Engineer: The target is a PIN family toxin component of a toxin-antitoxin system from Methylococcaceae.

Target sequence: MPIAETKRIVVDTSLAISAAILPNSISAKAFSLALKKFQIVASDSTLAELVDVIYRQKFNKYLSDEARLEFLTLYAQSSEIVSVTSVITDCIDPKDNQFLALAIDAGASFILSGDPHLTGMNPYRGVAIVGPKYIVDKFK

Starting minibinder: VSSNSKNGYTIDSLERKAKEIEELIEKAKSSSSKKEKLELVDKTKKSAYYLGLMVIQVMNKIARQ

Predicted structure:
């Protein structure tokens, strides 16, 4: 019985937050497919940023502390942490370079992002940088 | 799949994060500013959640060995 190699995917912070706060959104559907059909990869810096952002006060009206913990637990259980050594400065938003570097060092096929600063760089060194609609349409 | 033993967190990583949390708590205890205390305790909360996620990763890594 043949076993296909599971493709690896990077999820940017804003996409993950959108999935957590809007469970019926296109972002949530794309994130669900990332969980089911890909291996999500993360780095120390991208995981740290997700924790910092999801616990920001402005999301209190969307997420209880319990819901935050449930989302982070699912994310951590589903992700492989990759040690990132590449230094990338190609994105005009400096904090988005961490997703590019992660994708390269993890051998990811995709970066899932709704941020034009990232999607405008598609394709990046063989990595497809795509929005949630693309993932839902292609992998549903 | 190429396995890289440097990927992920280790039990030593947990210890280092725990020490960072202790330092944040000590700073909060010694602070005289209400605003600074709230900021340090908030940072402590976020670091504690991060430690919990690191534990999940360490558990997964051990289970795969």
């Amino acid at each position: 019985m043949p076993i296909a190699e599971t493709k690896r995917i990077v999820v940017d912070t804003s996409l993950a937050i959108s999935a957590a706060i809007l469970p019926n959104s296109i972002s949530a559907k794309a994130f669900s497919l990332a969980l089911k059909k890909f291996q999500i990869v993360a780095s120390d810096s991208t995981l740290a940023e997700l924790v910092d952002v999801i616990y920001r006060q402005k999301f209190n009206k969307y997420l209880s502390d319990e819901a935050r913990l449930e989302f982070l637990t699912l994310y951590a259980q589903s992700s492989e942490i990759v040690s990132v050594t590449s230094v990338i400065t190609d994105c005009i938003d400096p904090k988005d370079n961490q997703f590019l570097a992660l994708a390269i060092d993890a051998g990811a096929s995709f970066i899932l992002s709704g941020d034009p600063h990232l999607t405008g760089m598609n394709p990046y060194r063989g990595v497809a940088i795509v929005g949630p609609k693309y993932i839902v349409d292609k992998f549903k | 799949v190429s396995s890289n033993s440097k990927n992920g967190y280790t039990i030593d990583s947990l210890e280092r994060k725990a020490k960072e949390i202790e330092e944040l708590i000590e700073k909060a205890k010694s602070s005289s500013s209400k605003k600074e205390k709230l900021e340090l305790v908030d940072k402590t909360k976020k670091s504690a959640y991060y430690l919990g996620l690191m534990v999940i990763q360490v558990m997964n890594k051990i289970a795969r060995q």

Analyst: Structures and outcomes here are computed, not measured, with each substitution's effect inferred from how the modelled interface is rated.

Engineer: The first candidate is K6L+Y9F+L53F. Binder K6 hydrogen-bonds through its backbone to target S83, Y9 bonds to target D44 and touches I81, and L53 lies against target L47, L72 and A76. What happens?

Analyst: Predicted binding is reduced. No reliable bound arrangement emerges, so the new contacts are unknown. Losing the tyrosine hydroxyl or crowding the leucine's site could each contribute.

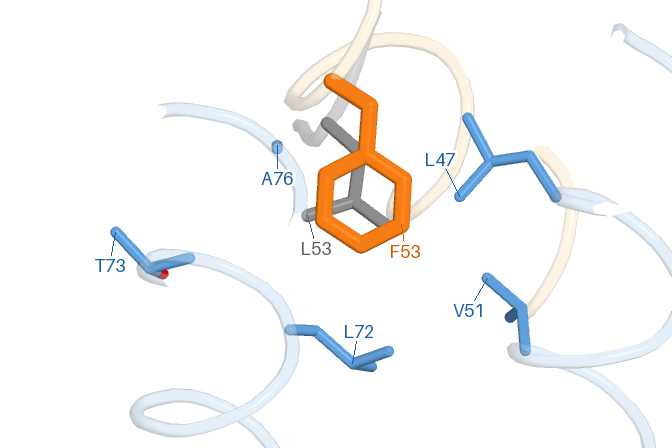
L53F near target L47, L72 and A76, with the old side chain gray, the new one orange and target residues blue. Only one of the repeated predictions is pictured each time, with dashes for its possible hydrogen bonds; only those that persist from model to model count as bonds in the text.

Engineer: What about K46Q+L53I+N60Y, in the binder's second helix? Besides the leucine, it changes K46, which forms a salt bridge with target D52 and touches Y55, and N60, which grazes target A76 and Q77.

Analyst: It scores below the starting design, and its placement is uncertain. Isoleucine branches closer to the backbone than leucine and may fit less well, though the three effects cannot be separated.

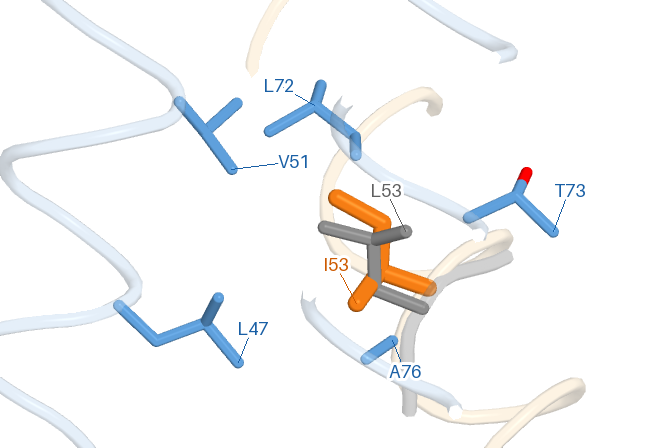
L53I among target L47, L72 and A76.

Engineer: And K46H alone, replacing the lysine that pairs with target D52?

Analyst: Predicted binding is essentially unchanged, so the starting design remains the incumbent. Histidine keeps the contact with target Y55 but loses the salt bridge, suggesting that this charge pair is dispensable here.

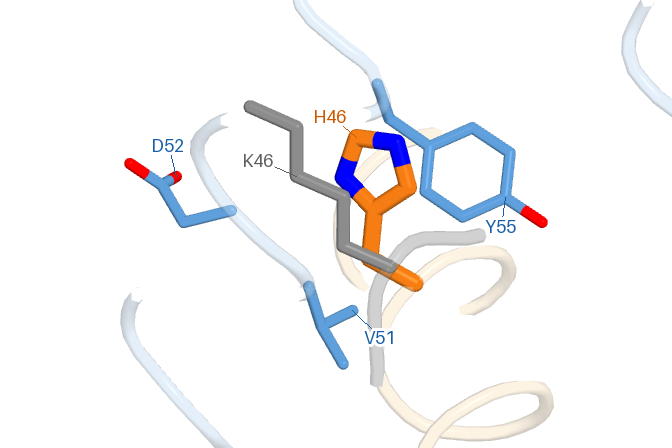
K46H beside target V51, D52 and Y55.

Engineer: Y9K+L53I+Q57I changes the tyrosine at target D44, the leucine at target L72, and binder Q57, which hydrogen-bonds to the backbone of target A76 and S79 and touches I81. How does it fare?

Analyst: Computed binding goes down, with no dependable pose. Isoleucine's side chain cannot reproduce glutamine's hydrogen bonds, which is one possible cause among several.

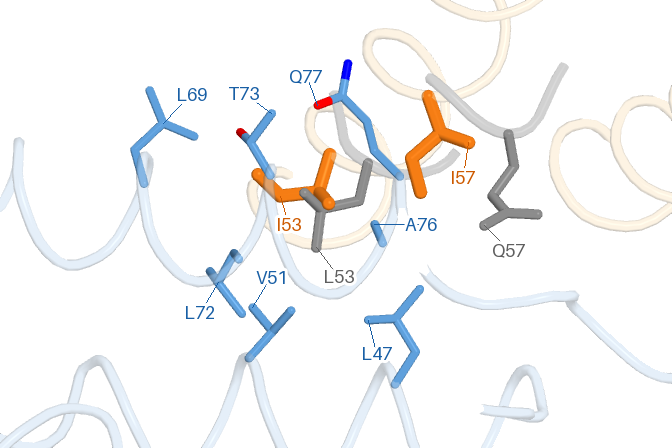
L53I+Q57I with target L47, L72, A76 and Q77.

Engineer: What does G8I+I56M+Q57S do? Binder G8 shares a backbone hydrogen bond with target I81, I56 rests on target T73, A76 and Q77, and Q57 reaches the target backbone.

Analyst: It is predicted to impair binding, and the binder cannot be placed with confidence. Serine may be too short to stand in for glutamine, or the loop may need glycine's flexibility.

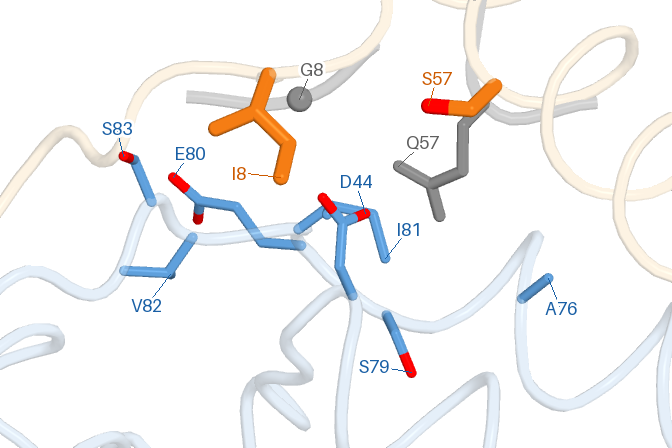
G8I+Q57S near target A76, S79 and I81.

Engineer: Binder Y50, in the second helix, hydrogen-bonds to the side chain and backbone of target D44 and touches A48. What comes of Y50M?

Analyst: Predicted binding is greatly improved, and this becomes the incumbent. Methionine gives up the hydrogen bonds and settles against target L47 and A48. Binder Y9 also gains close contact with target D44, and binder K46 with target D52. A flexible, nonpolar side chain probably suits this hydrophobic patch better than a rigid ring, letting its neighbours fit more snugly.

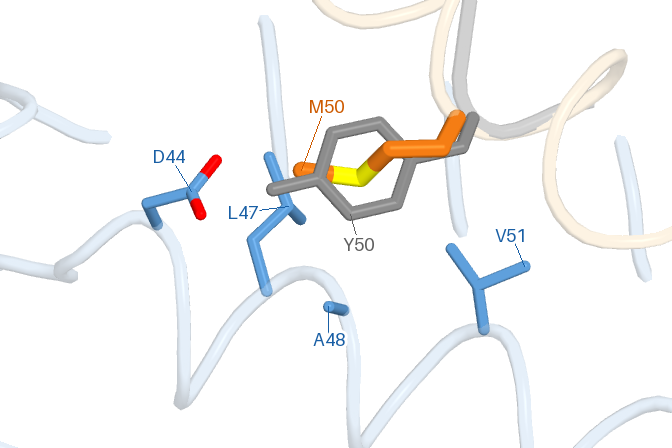
Y50M beside target D44, L47, A48 and V51.

Engineer: With M50 carried forward, what about K6R+Y9F+I62L? K6 bonds through its backbone to target S83, Y9 bonds to target D44, and I62 has no consistent target contact.

Analyst: Computed binding goes down sharply. R6 keeps the backbone bond, and F9 touches target D44, L47 and I81 but cannot hydrogen-bond to the aspartate. The missing hydroxyl is the likeliest explanation, although it is not tested alone.

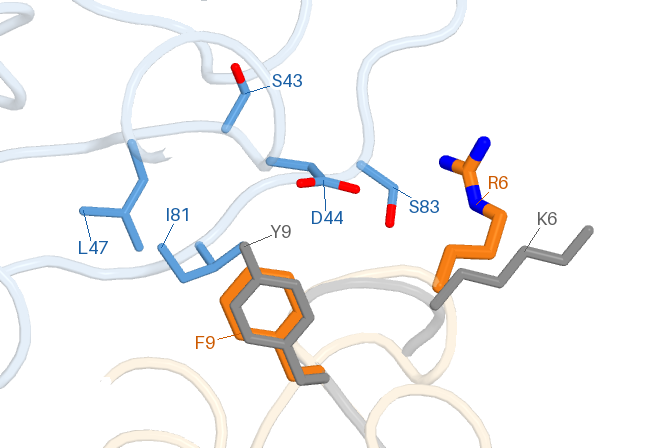
K6R+Y9F with target D44, L47, I81 and S83.

Engineer: In the binder's loop, N7 touches target V82 and hydrogen-bonds to the backbone of target S83. How does N7Y compare?

Analyst: It scores below the incumbent. Tyrosine lies against target E80 and V82, but the bond to S83 is gone. In this background, the ring's added contact apparently does not repay that loss.

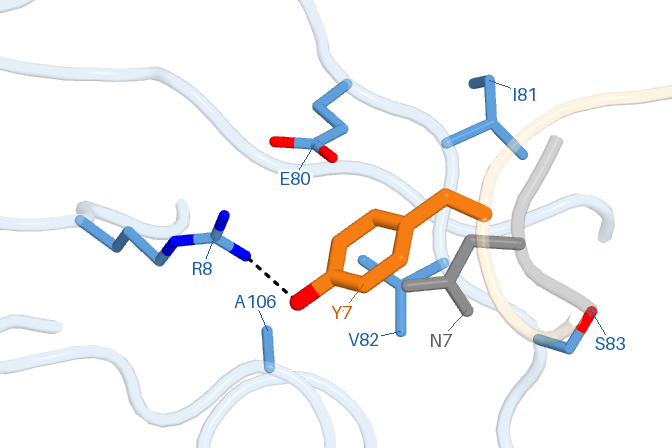
N7Y near target E80, V82 and S83.

Engineer: Y9K+K46H+M50L replaces the binder's partners for target D44, for D52, and for L47 and A48. What is the result?

Analyst: It is expected to reduce affinity greatly, and no trustworthy complex is predicted. K46H was neutral in the starting design, so suspicion falls more on losing Y9 or putting a branched side chain at position 50.

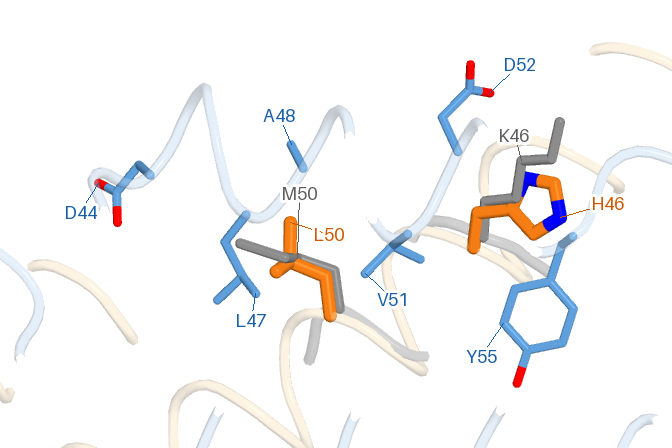
K46H+M50L with target L47, A48, D52 and Y55.

Engineer: And N7L+Y49I+L53D? N7 bonds to target S83, Y49 leans on target Y55, and L53 sits among target L47, L72 and A76.

Analyst: Predicted binding is much reduced, leaving no clear pose to inspect. Burying aspartate's charge among nonpolar side chains would be costly, so L53D is a plausible cause, though the other substitutions may add to it.

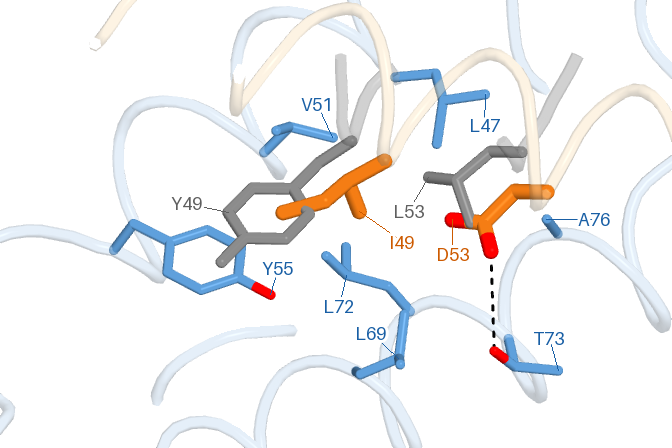
Y49I+L53D near target L47, Y55, L72 and A76.

Engineer: What about K6M+N7S+Y49F, changing both loop residues that bond to target S83 and the tyrosine against target Y55?

Analyst: That candidate scores far below the incumbent. F49 still meets target Y55, but M6 only brushes target S83, and S7 hardly reaches target I81 and S83. Both hydrogen bonds to S83 disappear, which suggests a loosened loop.

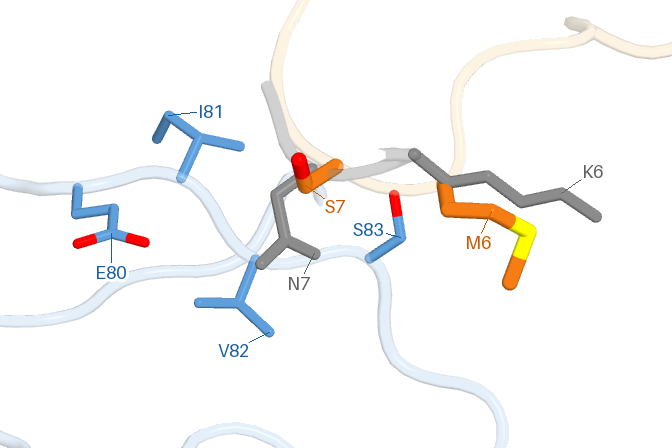
K6M+N7S beside target I81, V82 and S83.

Engineer: N7Y+T44I+Y49V also changes the asparagine at target S83 and the tyrosine at target Y55, along with binder T44, which makes no lasting contact. How does it do?

Analyst: Predicted binding is improved, and all three substitutions are carried forward. Y7 touches target E80 and V82, V49 meets target V51 as well as Y55, and I44 stays off the interface. The backbone of binder S5 now bonds to target S83, binder K6 bonds to the backbone of target D105, and binder K45 reaches target Y55. Since N7Y alone was unfavorable, valine's fit may drive the gain, but this candidate does not isolate it.

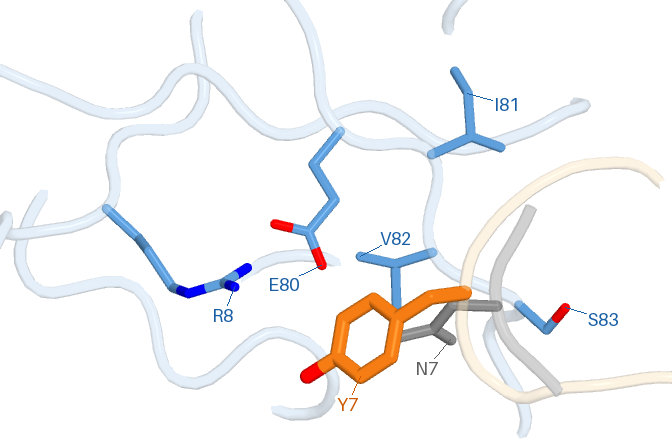
N7Y with target R8, E80, V82 and S83.

Engineer: What follows from K46P+Q57E+N60Q? K46 touches target V51 and pairs with D52, Q57 bonds to the backbone of target A76 and S79, and N60 skims target Q77.

Analyst: Computed binding goes down steeply. P46 scarcely contacts the target, and E57 bonds to target S79 but loses glutamine's bonds to the backbone. Q60 gains a bond to the backbone of target Q77, and binder I56 gains contact with target A76. These gains are probably outweighed by proline disturbing the helix, or by glutamate lacking glutamine's hydrogen-bond donor.

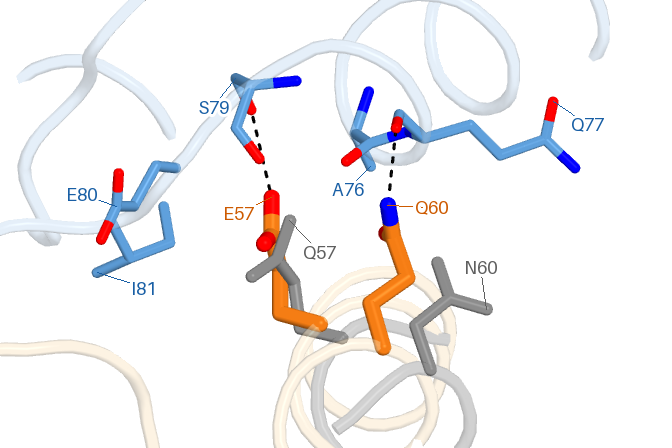
Q57E+N60Q near target A76, Q77, S79 and I81.

Engineer: M50F+L53V+Q57K changes the two helix residues against target L47 and the glutamine at target A76 and S79. What is predicted?

Analyst: It is predicted to impair binding severely, with no credible bound pose. Positions 50 and 53 stay hydrophobic, so their shape may matter, but the new charge at 57 could also account for the loss.

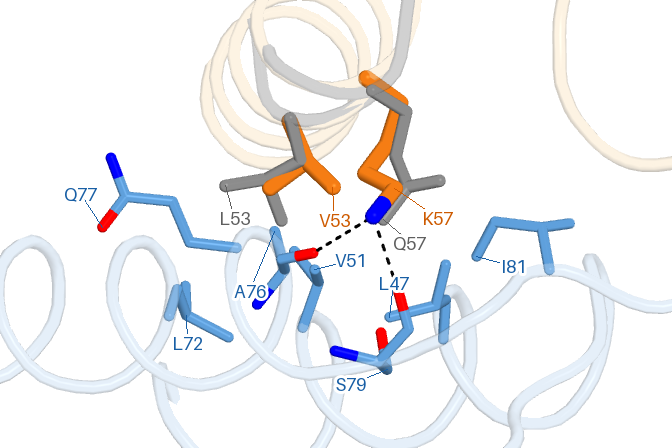
L53V+Q57K with target L47, L72, A76 and S79.

Engineer: How about L38E+K45M+M59E? Binder K45 touches target Y55 and forms a salt bridge with target D65, while L38 and M59 have no regular target partners.

Analyst: Computed binding goes up, making this the incumbent. M45 keeps the contact with target Y55 without the salt bridge, and neither glutamate engages the target. Methionine may suit the aromatic ring, and glutamates may suit exposed helix positions, but the contacts do not really explain the gain.

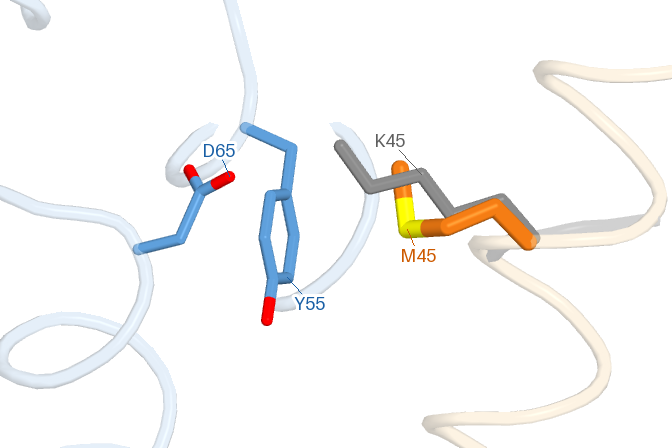
K45M beside target Y55 and D65.

Engineer: Binder V49 touches target V51 and Y55. What if V49Y restores the original tyrosine?

Analyst: Predicted binding is greatly reduced. Tyrosine contacts target Y55 and L69 but loses V51. This single substitution shows that valine is preferred in the incumbent, probably because its compact side chain fits against V51 and Y55 together. It also supports a role for Y49V in the earlier gain.

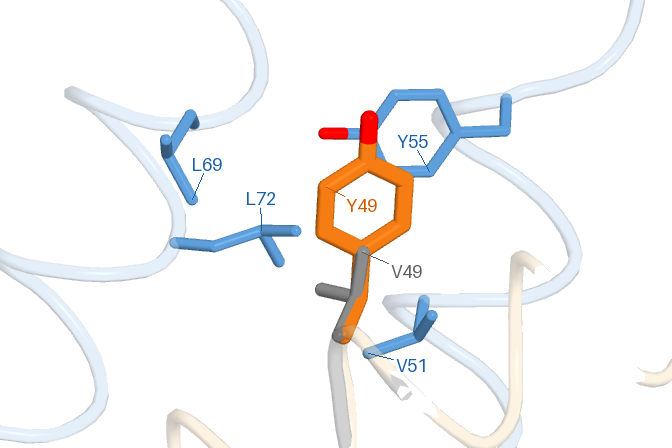
V49Y among target V51, Y55 and L69.

Engineer: And Y7K+G8I+Q57W? Y7 rests on target E80, G8 pairs with the backbone of target I81, and Q57 bonds to that of target A76 and S79.

Analyst: It is expected to reduce affinity. K7 has no stable contact, while I8 and W57 both touch target I81 without the former hydrogen bonds. Binder K6 also loses its backbone bond to target S83. Added bulk seems a poor exchange for these polar links.

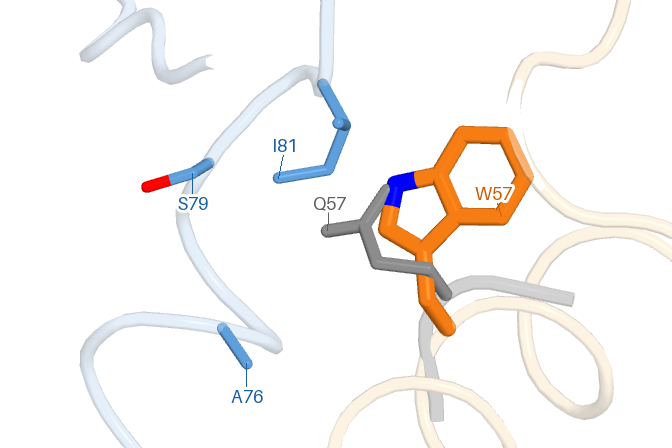
Q57W near target A76, S79 and I81.

Engineer: S31A+G52L+A63E changes a binder loop residue and two helix residues, none in steady contact with the target. Does it matter?

Analyst: Predicted binding is about the same, and the incumbent stays. L52 reaches target L69, while A31 and E63 remain off the interface. An extra hydrophobic contact evidently need not bring a net benefit.

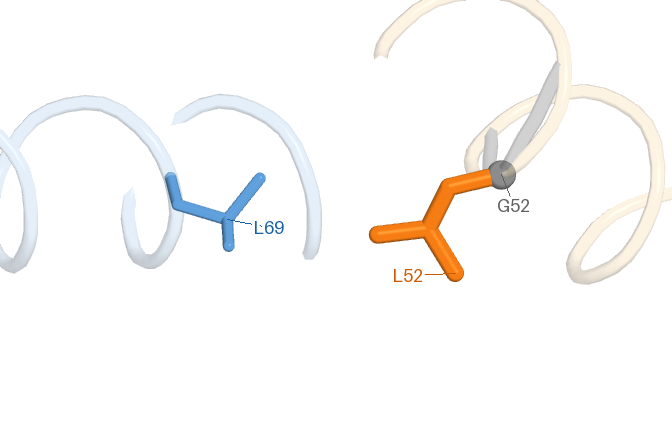
G52L beside target L69.

Engineer: What about N4S, at a binder loop position with no persistent target contact?

Analyst: It scores about level with the incumbent and is not kept. Serine does not engage the target either, which probably explains the lack of effect.

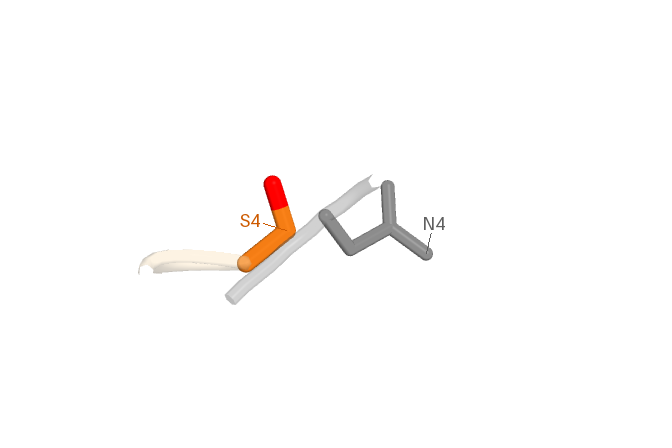
N4S, with no target residue close enough to be drawn.

Engineer: Which design is best overall?

Analyst: The one carrying N7Y+L38E+T44I+K45M+Y49V+Y50M+M59E. It scores far above the starting design, and its interface is predicted with confidence.

Its sequence is: VSSNSKYGYTIDSLERKAKEIEELIEKAKSSSSKKEKEELVDKIMKSAVMLGLMVIQVENKIARQ

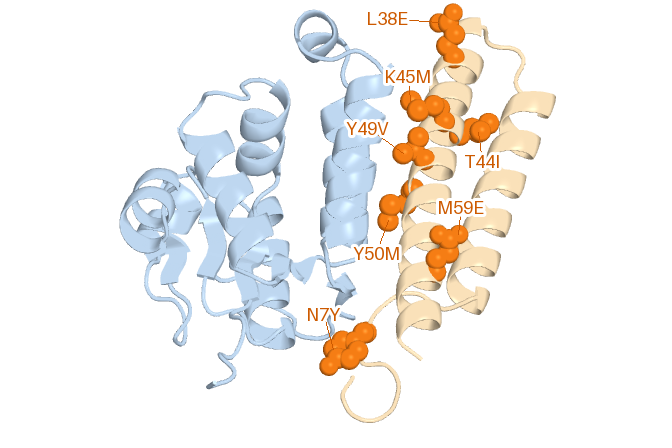
The final complex, with the target pale blue, the binder pale orange and side chains that differ from the start as orange spheres.

Engineer: So what does this target want from a binder?

Analyst: The predictions favor a helix with well-fitted nonpolar side chains. The clearest evidence is for methionine at binder position 50, against target L47 and A48, and valine at 49, against target V51 and Y55. Tyrosine scores far lower at both. Binder L53 meets target L47, L72 and A76, I56 meets target T73, A76 and Q77, and M45 meets target Y55, though none of these was changed alone.

They also favor keeping a set of hydrogen bonds: from the binder backbone at 6 and 8 to target S83 and I81, from Y9 to target D44, and from Q57 to the backbone of target A76 and S79. Salt bridges appear less important, since candidates lacking the one at binder 45 or 46 can score as well or better.

The predictions argue against bulky rings at 49 and 50. Less certainly, because those substitutions came in groups, they also disfavor charge at 53, proline in the contact helix, and replacing G8, Y9 or Q57.